# Side-chain swaps in a minibinder against a DUF4442 protein

A phenylalanine follows a proline in a loop between two helical stretches of our target, a DUF4442 domain-containing protein from Gammaproteobacteria. Its aromatic ring is a useful landmark as we compare variants of a 93-residue minibinder.

Target sequence: MKILDLFEKLKGIPFGNRIFTFMVCMNAPYFFSIRSQITELKKNRCEVRLKKRRSVTNHIKTVHAIAMCNMAELSGGLMIEASLPRDKQWIPSGMTVEYLKKAETNLIAVSDGSEIDWNQEGTIVVPVEIKDLNDQVVFRAKINMYVKNRT

Starting binder sequence: EPDLDLDITARRDGDVEIVTARLPLGVTLRARRRGRRKRLRVFNDVGSSEFRGRIDPEKYSFAAFAAQVAQVMALFIEFFADSFEARLAAARQ

The two are predicted to dock like this:
Amino acid sequence: MKILDLFEKLKGIPFGNRIFTFMVCMNAPYFFSIRSQITELKKNRCEVRLKKRRSVTNHIKTVHAIAMCNMAELSGGLMIEASLPRDKQWIPSGMTVEYLKKAETNLIAVSDGSEIDWNQEGTIVVPVEIKDLNDQVVFRAKINMYVKNRT
Amino acid sequence: EPDLDLDITARRDGDVEIVTARLPLGVTLRARRRGRRKRLRVFNDVGSSEFRGRIDPEKYSFAAFAAQVAQVMALFIEFFADSFEARLAAARQ
């Protein structure tokens, strides 16, 4: 059973995305902190949405840089889990980020695996962009993932 | 296939339906419907989510919905036991 099959089973049910998000965050509790929602999951793509609220903002009322890092890791981690062949596993090994614009609205993070060769081993780079509601990129991440065969 | 023991109870009292599922890893699903209003709460020792909404009981069985959710959550628990970073944290010993 792959994570994508679980997402699809919930997709047609009321609150399905939120239930799926809870189940994912239960296994990595720090992701509960920003109350994001996983809104799309398929091979090579994961979409995570964040509602702007006081608990995720800085003193100038924009979304905190660390909340954006949280979104990026969630989006990228789920995308690689959904895309990687079953005989491979992954471990994050680093991340570089760019803060490009003030994050003044609700945000949408999208990971993009379309250029990744999923059959390779070693370090691969998972790109994530975060856009505001005006379709402006406010944040970019490149997540290093170490990929190896399972046992 | 894994042998997961699902503890699901469903109770109906007039137009109120209550479904509780107790799942491994300390996860509880608690769902309540009265008329067209529904509330669902999913929680464990580290987090919770609560949802309120509407449902048409003539078009959608609330008990079937809650059972479906419990089944998918049980499959997720099985997946978790076999896979990715949480495995490293939950390694036996």

Every structure here, and every verdict on whether a swap helps, harms or preserves binding, is computed rather than measured. Each trial alters the baseline, meaning the best design so far, and is compared with it.

## 1. F51->L

F51->L likely makes a better binder than the starting design. The start has no reliable modelled pose, whereas L51, on strand 5, rests against target R18 and I19. A smaller hydrophobic side chain may fit here more easily than a rigid ring, though we have no earlier contacts to compare. The swap enters the baseline.

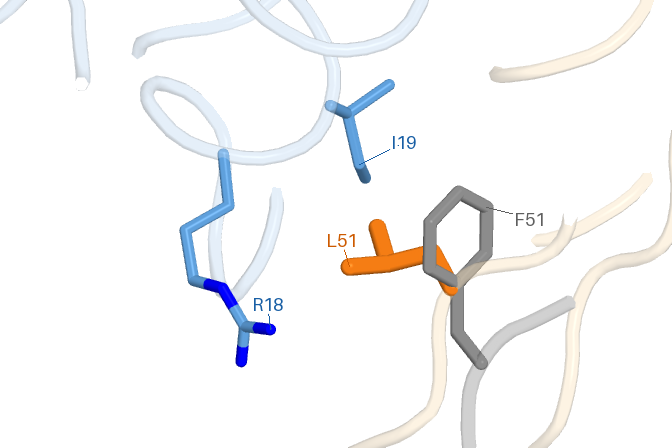
F51->L beside target R18 and I19, with the old binder laid onto the new pose, the old side chain gray, the new one orange and target residues blue. Each close-up shows one of several predicted models, with close polar atoms joined by dashes; the text counts only contacts that most of the models share.

## 2. L75->Y

With L75->Y, the binder is predicted to hold the target less firmly. L75, on helix 1, lies against target M1, but the tyrosine variant cannot be placed with confidence. The longer ring and its polar hydroxyl may be hard to accommodate. L75 stays.

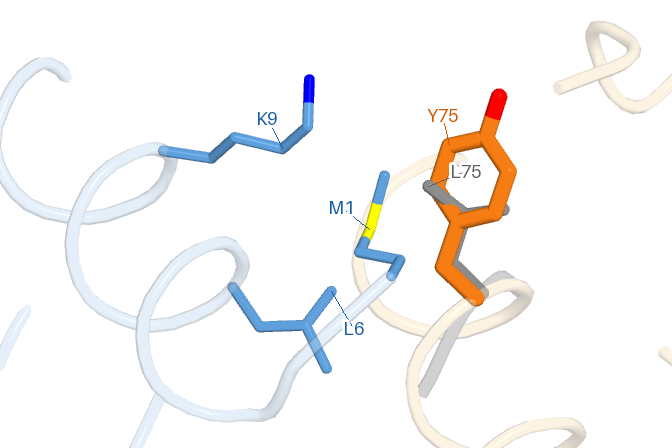
L75->Y with target M1, L6 and K9.

## 3. L51->K + F76->R

Applied to the baseline, L51->K + F76->R strongly disfavors predicted binding. Beforehand, L51 meets target R18 and I19, while F76, on helix 1, sits among target I3, L6, F20, M23 and V24. Afterward there is no dependable pose. Burying positive charges against such oily surfaces is probably costly, but we cannot divide the blame between the swaps. Neither is kept.

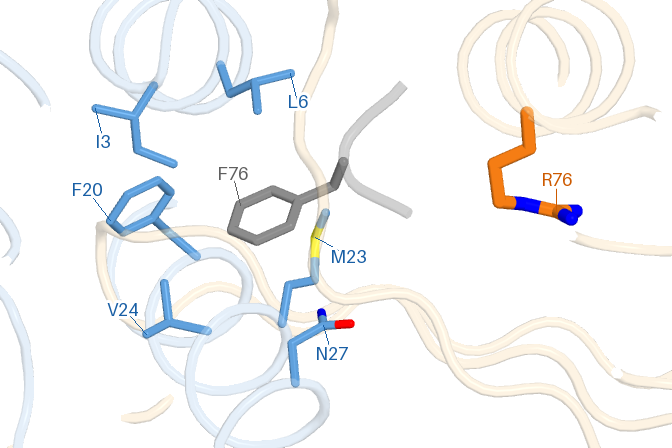
F76->R, with the variant laid onto the earlier pose, among target I3, L6, F20, M23, V24 and N27.

## 4. F80->M

Introduced into this binder, F80->M is a predicted setback for binding. The ring of F80, on helix 1, contacts target V24 and N27, and with methionine the binder's placement becomes uncertain. Both side chains are hydrophobic, which suggests that the ring's shape or rigidity matters. F80 remains.

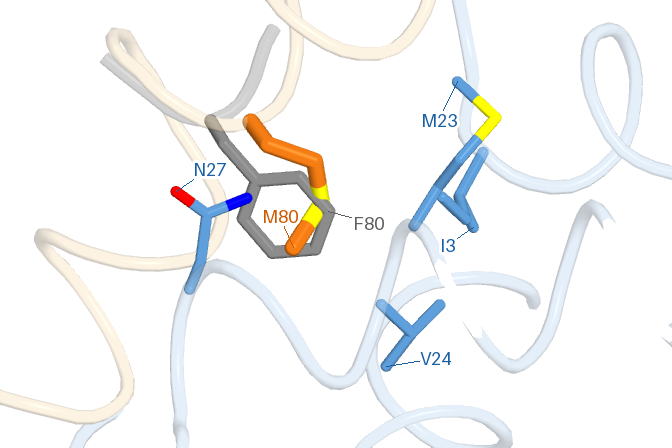
F80->M near target I3, M23, V24 and N27.

## 5. R52->E

The computed result for R52->E is essentially unaltered binding. R52, on strand 5, makes a backbone hydrogen bond to target R18, while E52 only grazes that residue. Reversing the charge has little effect, so this side chain probably contributes little. The baseline keeps R52.

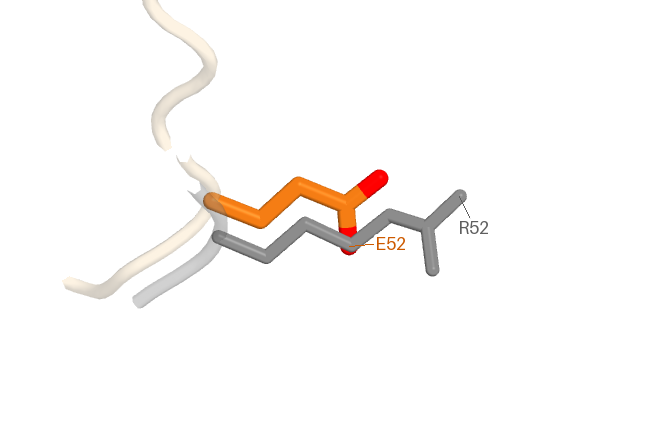
R52->E, with no target residue close enough to be drawn.

## 6. K38->I

K38->I likely gives a better binder than the baseline. Both side chains reach from strand 4 to target F15, our landmark phenylalanine. Isoleucine offers the ring a branched, uncharged surface, which plausibly suits it better. Binder V72 loses its contact with target K9, but the swap is carried forward.

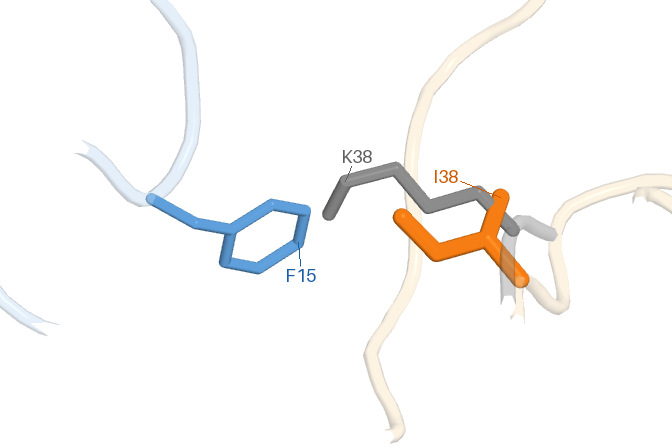
K38->I beside target F15.

## 7. F79->L

With F79->L, the binder is expected to grip the target more firmly. F79, on helix 1, touches target M1, K2, I3, L6 and E81, whereas leucine retains only K2 and I3. Nearby, binder V72 gains target M23, binder F80 gains target E81, and binder F76 trades target F20 for N27. The smaller residue may let the rest of the helix settle better. L79 joins the baseline.

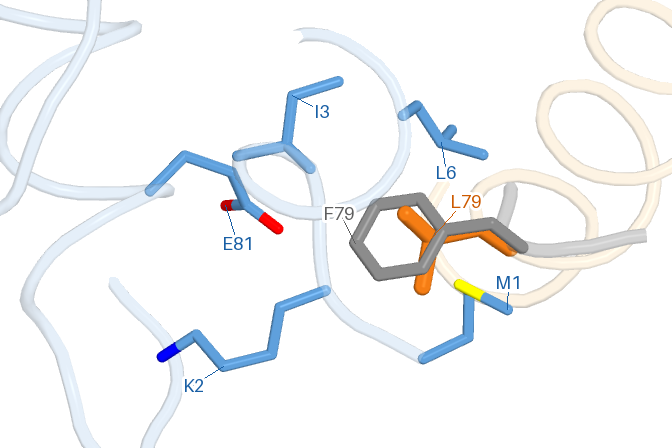
F79->L with target M1, K2, I3, L6 and E81.

## 8. V42->L

In the model, applying V42->L to the baseline disfavors binding. V42, on strand 4, meets target F22 and M26, while leucine meets F22 and M23. Binder V72 loses target M23, and binder F76 loses target N27. The extra carbon may crowd this part of the interface. V42 is retained.

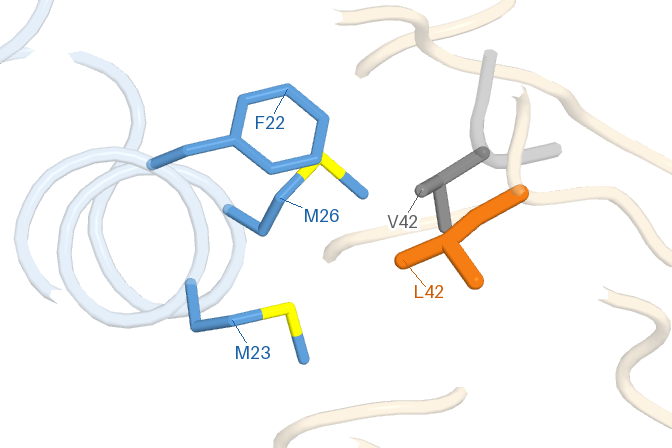
V42->L near target F22, M23 and M26.

## 9. V42->L + F65->Y

Introduced together, V42->L + F65->Y is a neutral change for predicted binding. The contact shifts of trial 8 recur. On helix 1, F65 lies against target P14 and I19, whereas Y65 meets I13 and P14 and hydrogen-bonds to the P14 backbone. Binder F76 also regains target F20, and binder L79 loses target K2.

Since V42->L alone is unfavorable, the tyrosine appears to compensate, perhaps through that hydrogen bond. Neither swap is adopted.

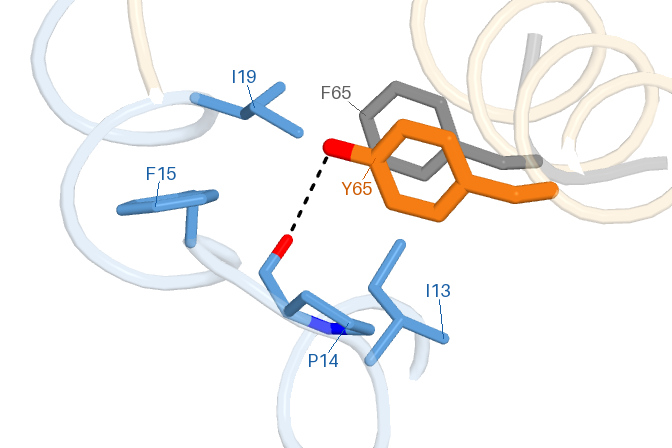
F65->Y with target I13, P14, F15 and I19.

## 10. R54->L + F65->W

For R54->L + F65->W, computed binding is about the same. Position 54, on strand 5, only brushes target F15 with either side chain. W65 keeps the contacts with target P14 and I19, adds I13 and hydrogen-bonds to the P14 backbone, while binder M73 gains target M26. Added contacts thus need not improve a design, although the two swaps could mask each other. The baseline stands.

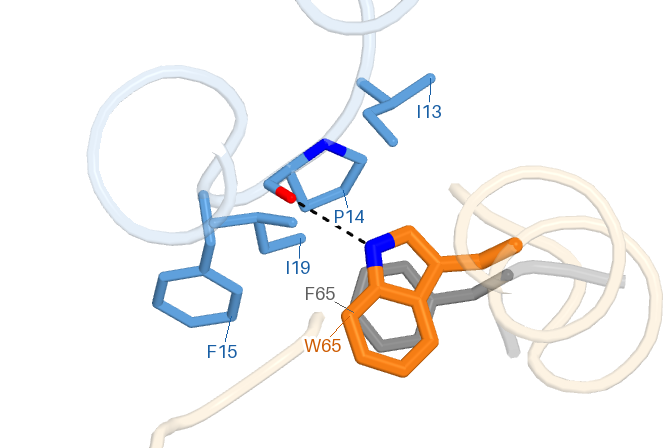
F65->W beside target I13, P14, F15 and I19.

## 11. V27->F

V27->F likely yields a better binder than the baseline. V27, on strand 3, makes no lasting contact, but phenylalanine reaches target M26. Binder F84 also gains M26, and binder R87 gains target P29. This wider coverage seems to outweigh the loss of binder V72's contact with target M23 and binder F76's with target N27. F27 is carried forward.

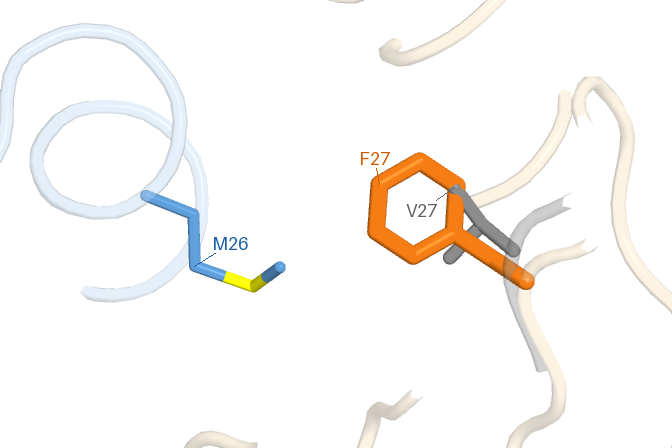
V27->F next to target M26.

## 12. Q68->K

With Q68->K, the modelled binder holds the target about as firmly. Q68, on helix 1, contacts target I13, and lysine adds target K9. Any benefit from that packing may be offset by bringing two positive charges together. The baseline is unchanged.

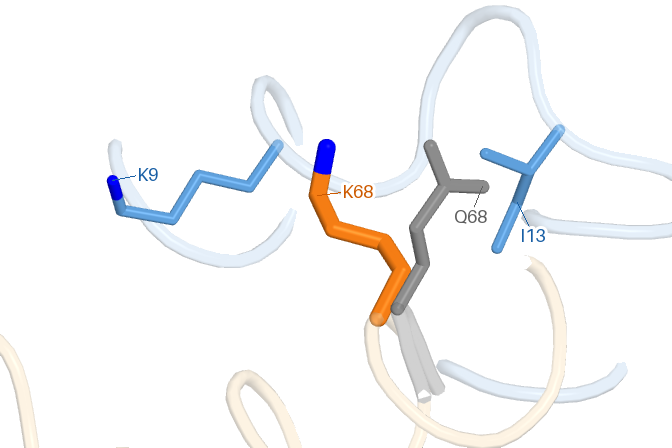
Q68->K with target K9 and I13.

## 13. S49->A

Applied to the baseline, S49->A is predicted to be binding-neutral. S49, on strand 5, touches target F22 and M26, and alanine keeps only F22. Neither the hydroxyl nor this particular contact with M26 seems essential. S49 stays.

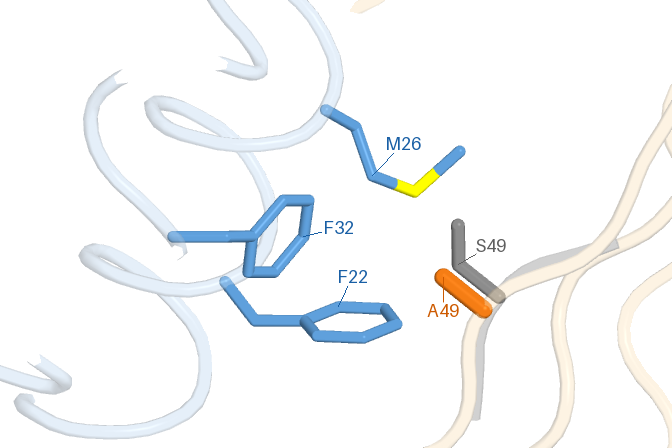
S49->A near target F22, M26 and F32.

## 14. Y60->F

In this binder, Y60->F is expected to be a neutral change. Either ring reaches from a binder loop to target P14, suggesting that the hydroxyl is dispensable. Binder V72 and F76 recover target M23 and N27, respectively, without evident benefit. Y60 is kept.

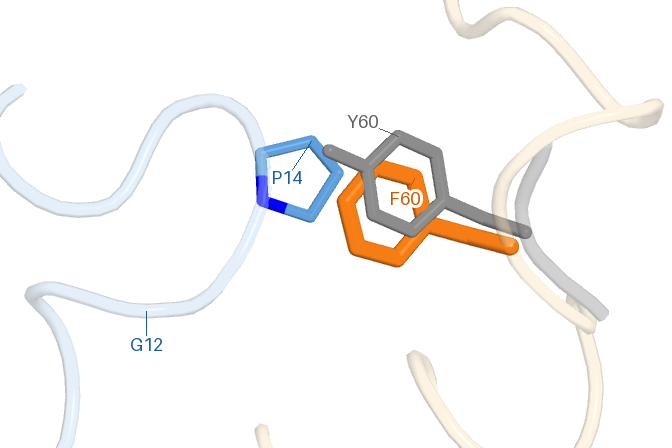
Y60->F beside target G12 and P14.

## 15. G47->E + Q68->K

The computed result for G47->E + Q68->K is tighter binding. K68 again touches target K9 as well as I13, while position 47, on strand 5, has no persistent target contact before or after. Binder I55, V72 and F76 gain target F15, M23 and N27, respectively.

Q68->K alone is neutral on this same baseline, so the gain appears to need E47, by itself or together with K68. The contacts do not explain how it acts. Both swaps are kept.

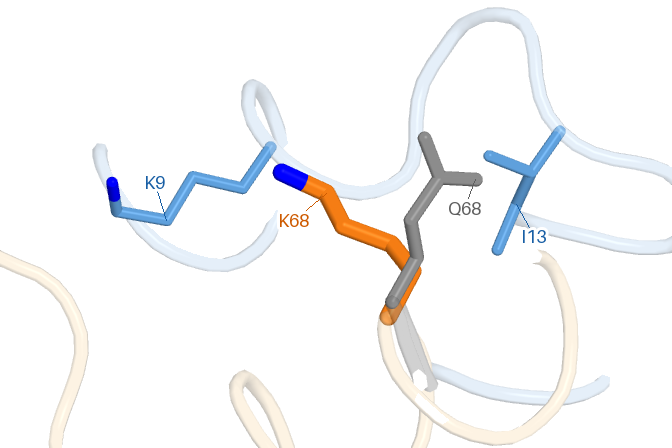
Q68->K in the double variant, with target K9 and I13.

## What this target wants from a binder

The best design overall comes from trial 15 and carries V27->F + K38->I + G47->E + F51->L + Q68->K + F79->L. It ranks far above the start in predicted binding, and its interface is modelled with confidence.

Final binder sequence: EPDLDLDITARRDGDVEIVTARLPLGFTLRARRRGRRIRLRVFNDVESSELRGRIDPEKYSFAAFAAKVAQVMALFIELFADSFEARLAAARQ

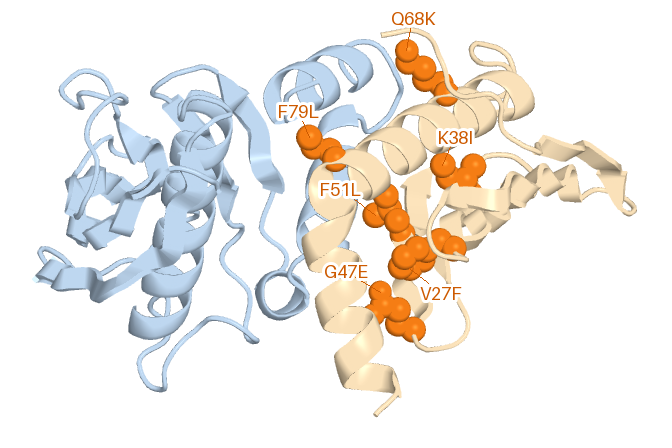
The whole final complex, with the target pale blue, the binder pale orange and the side chains that differ from the start as orange spheres.

The predictions favor a broad hydrophobic face built from the binder's strands and helix. On the strands, they favor isoleucine at 38 against target F15, leucine at 51 against target R18, I19 and F22, valine at 42 against target F22 and M26, and phenylalanine at 27 to reach target M26.

On the helix, they favor leucines at 75 and 79 against the target's N-terminal stretch. They also favor keeping phenylalanine at 76, against target L6, M23, V24 and N27, and at 80, against target I3, N27 and E81. Glutamate at 47 is favored when paired with lysine at 68, while positions 49, 52 and 60 tolerate the swaps tried.

Size has to be matched position by position. The predictions argue against phenylalanine at 51 or 79, tyrosine at 75, methionine at 80, leucine at 42 on its own, and positive charges placed together at 51 and 76.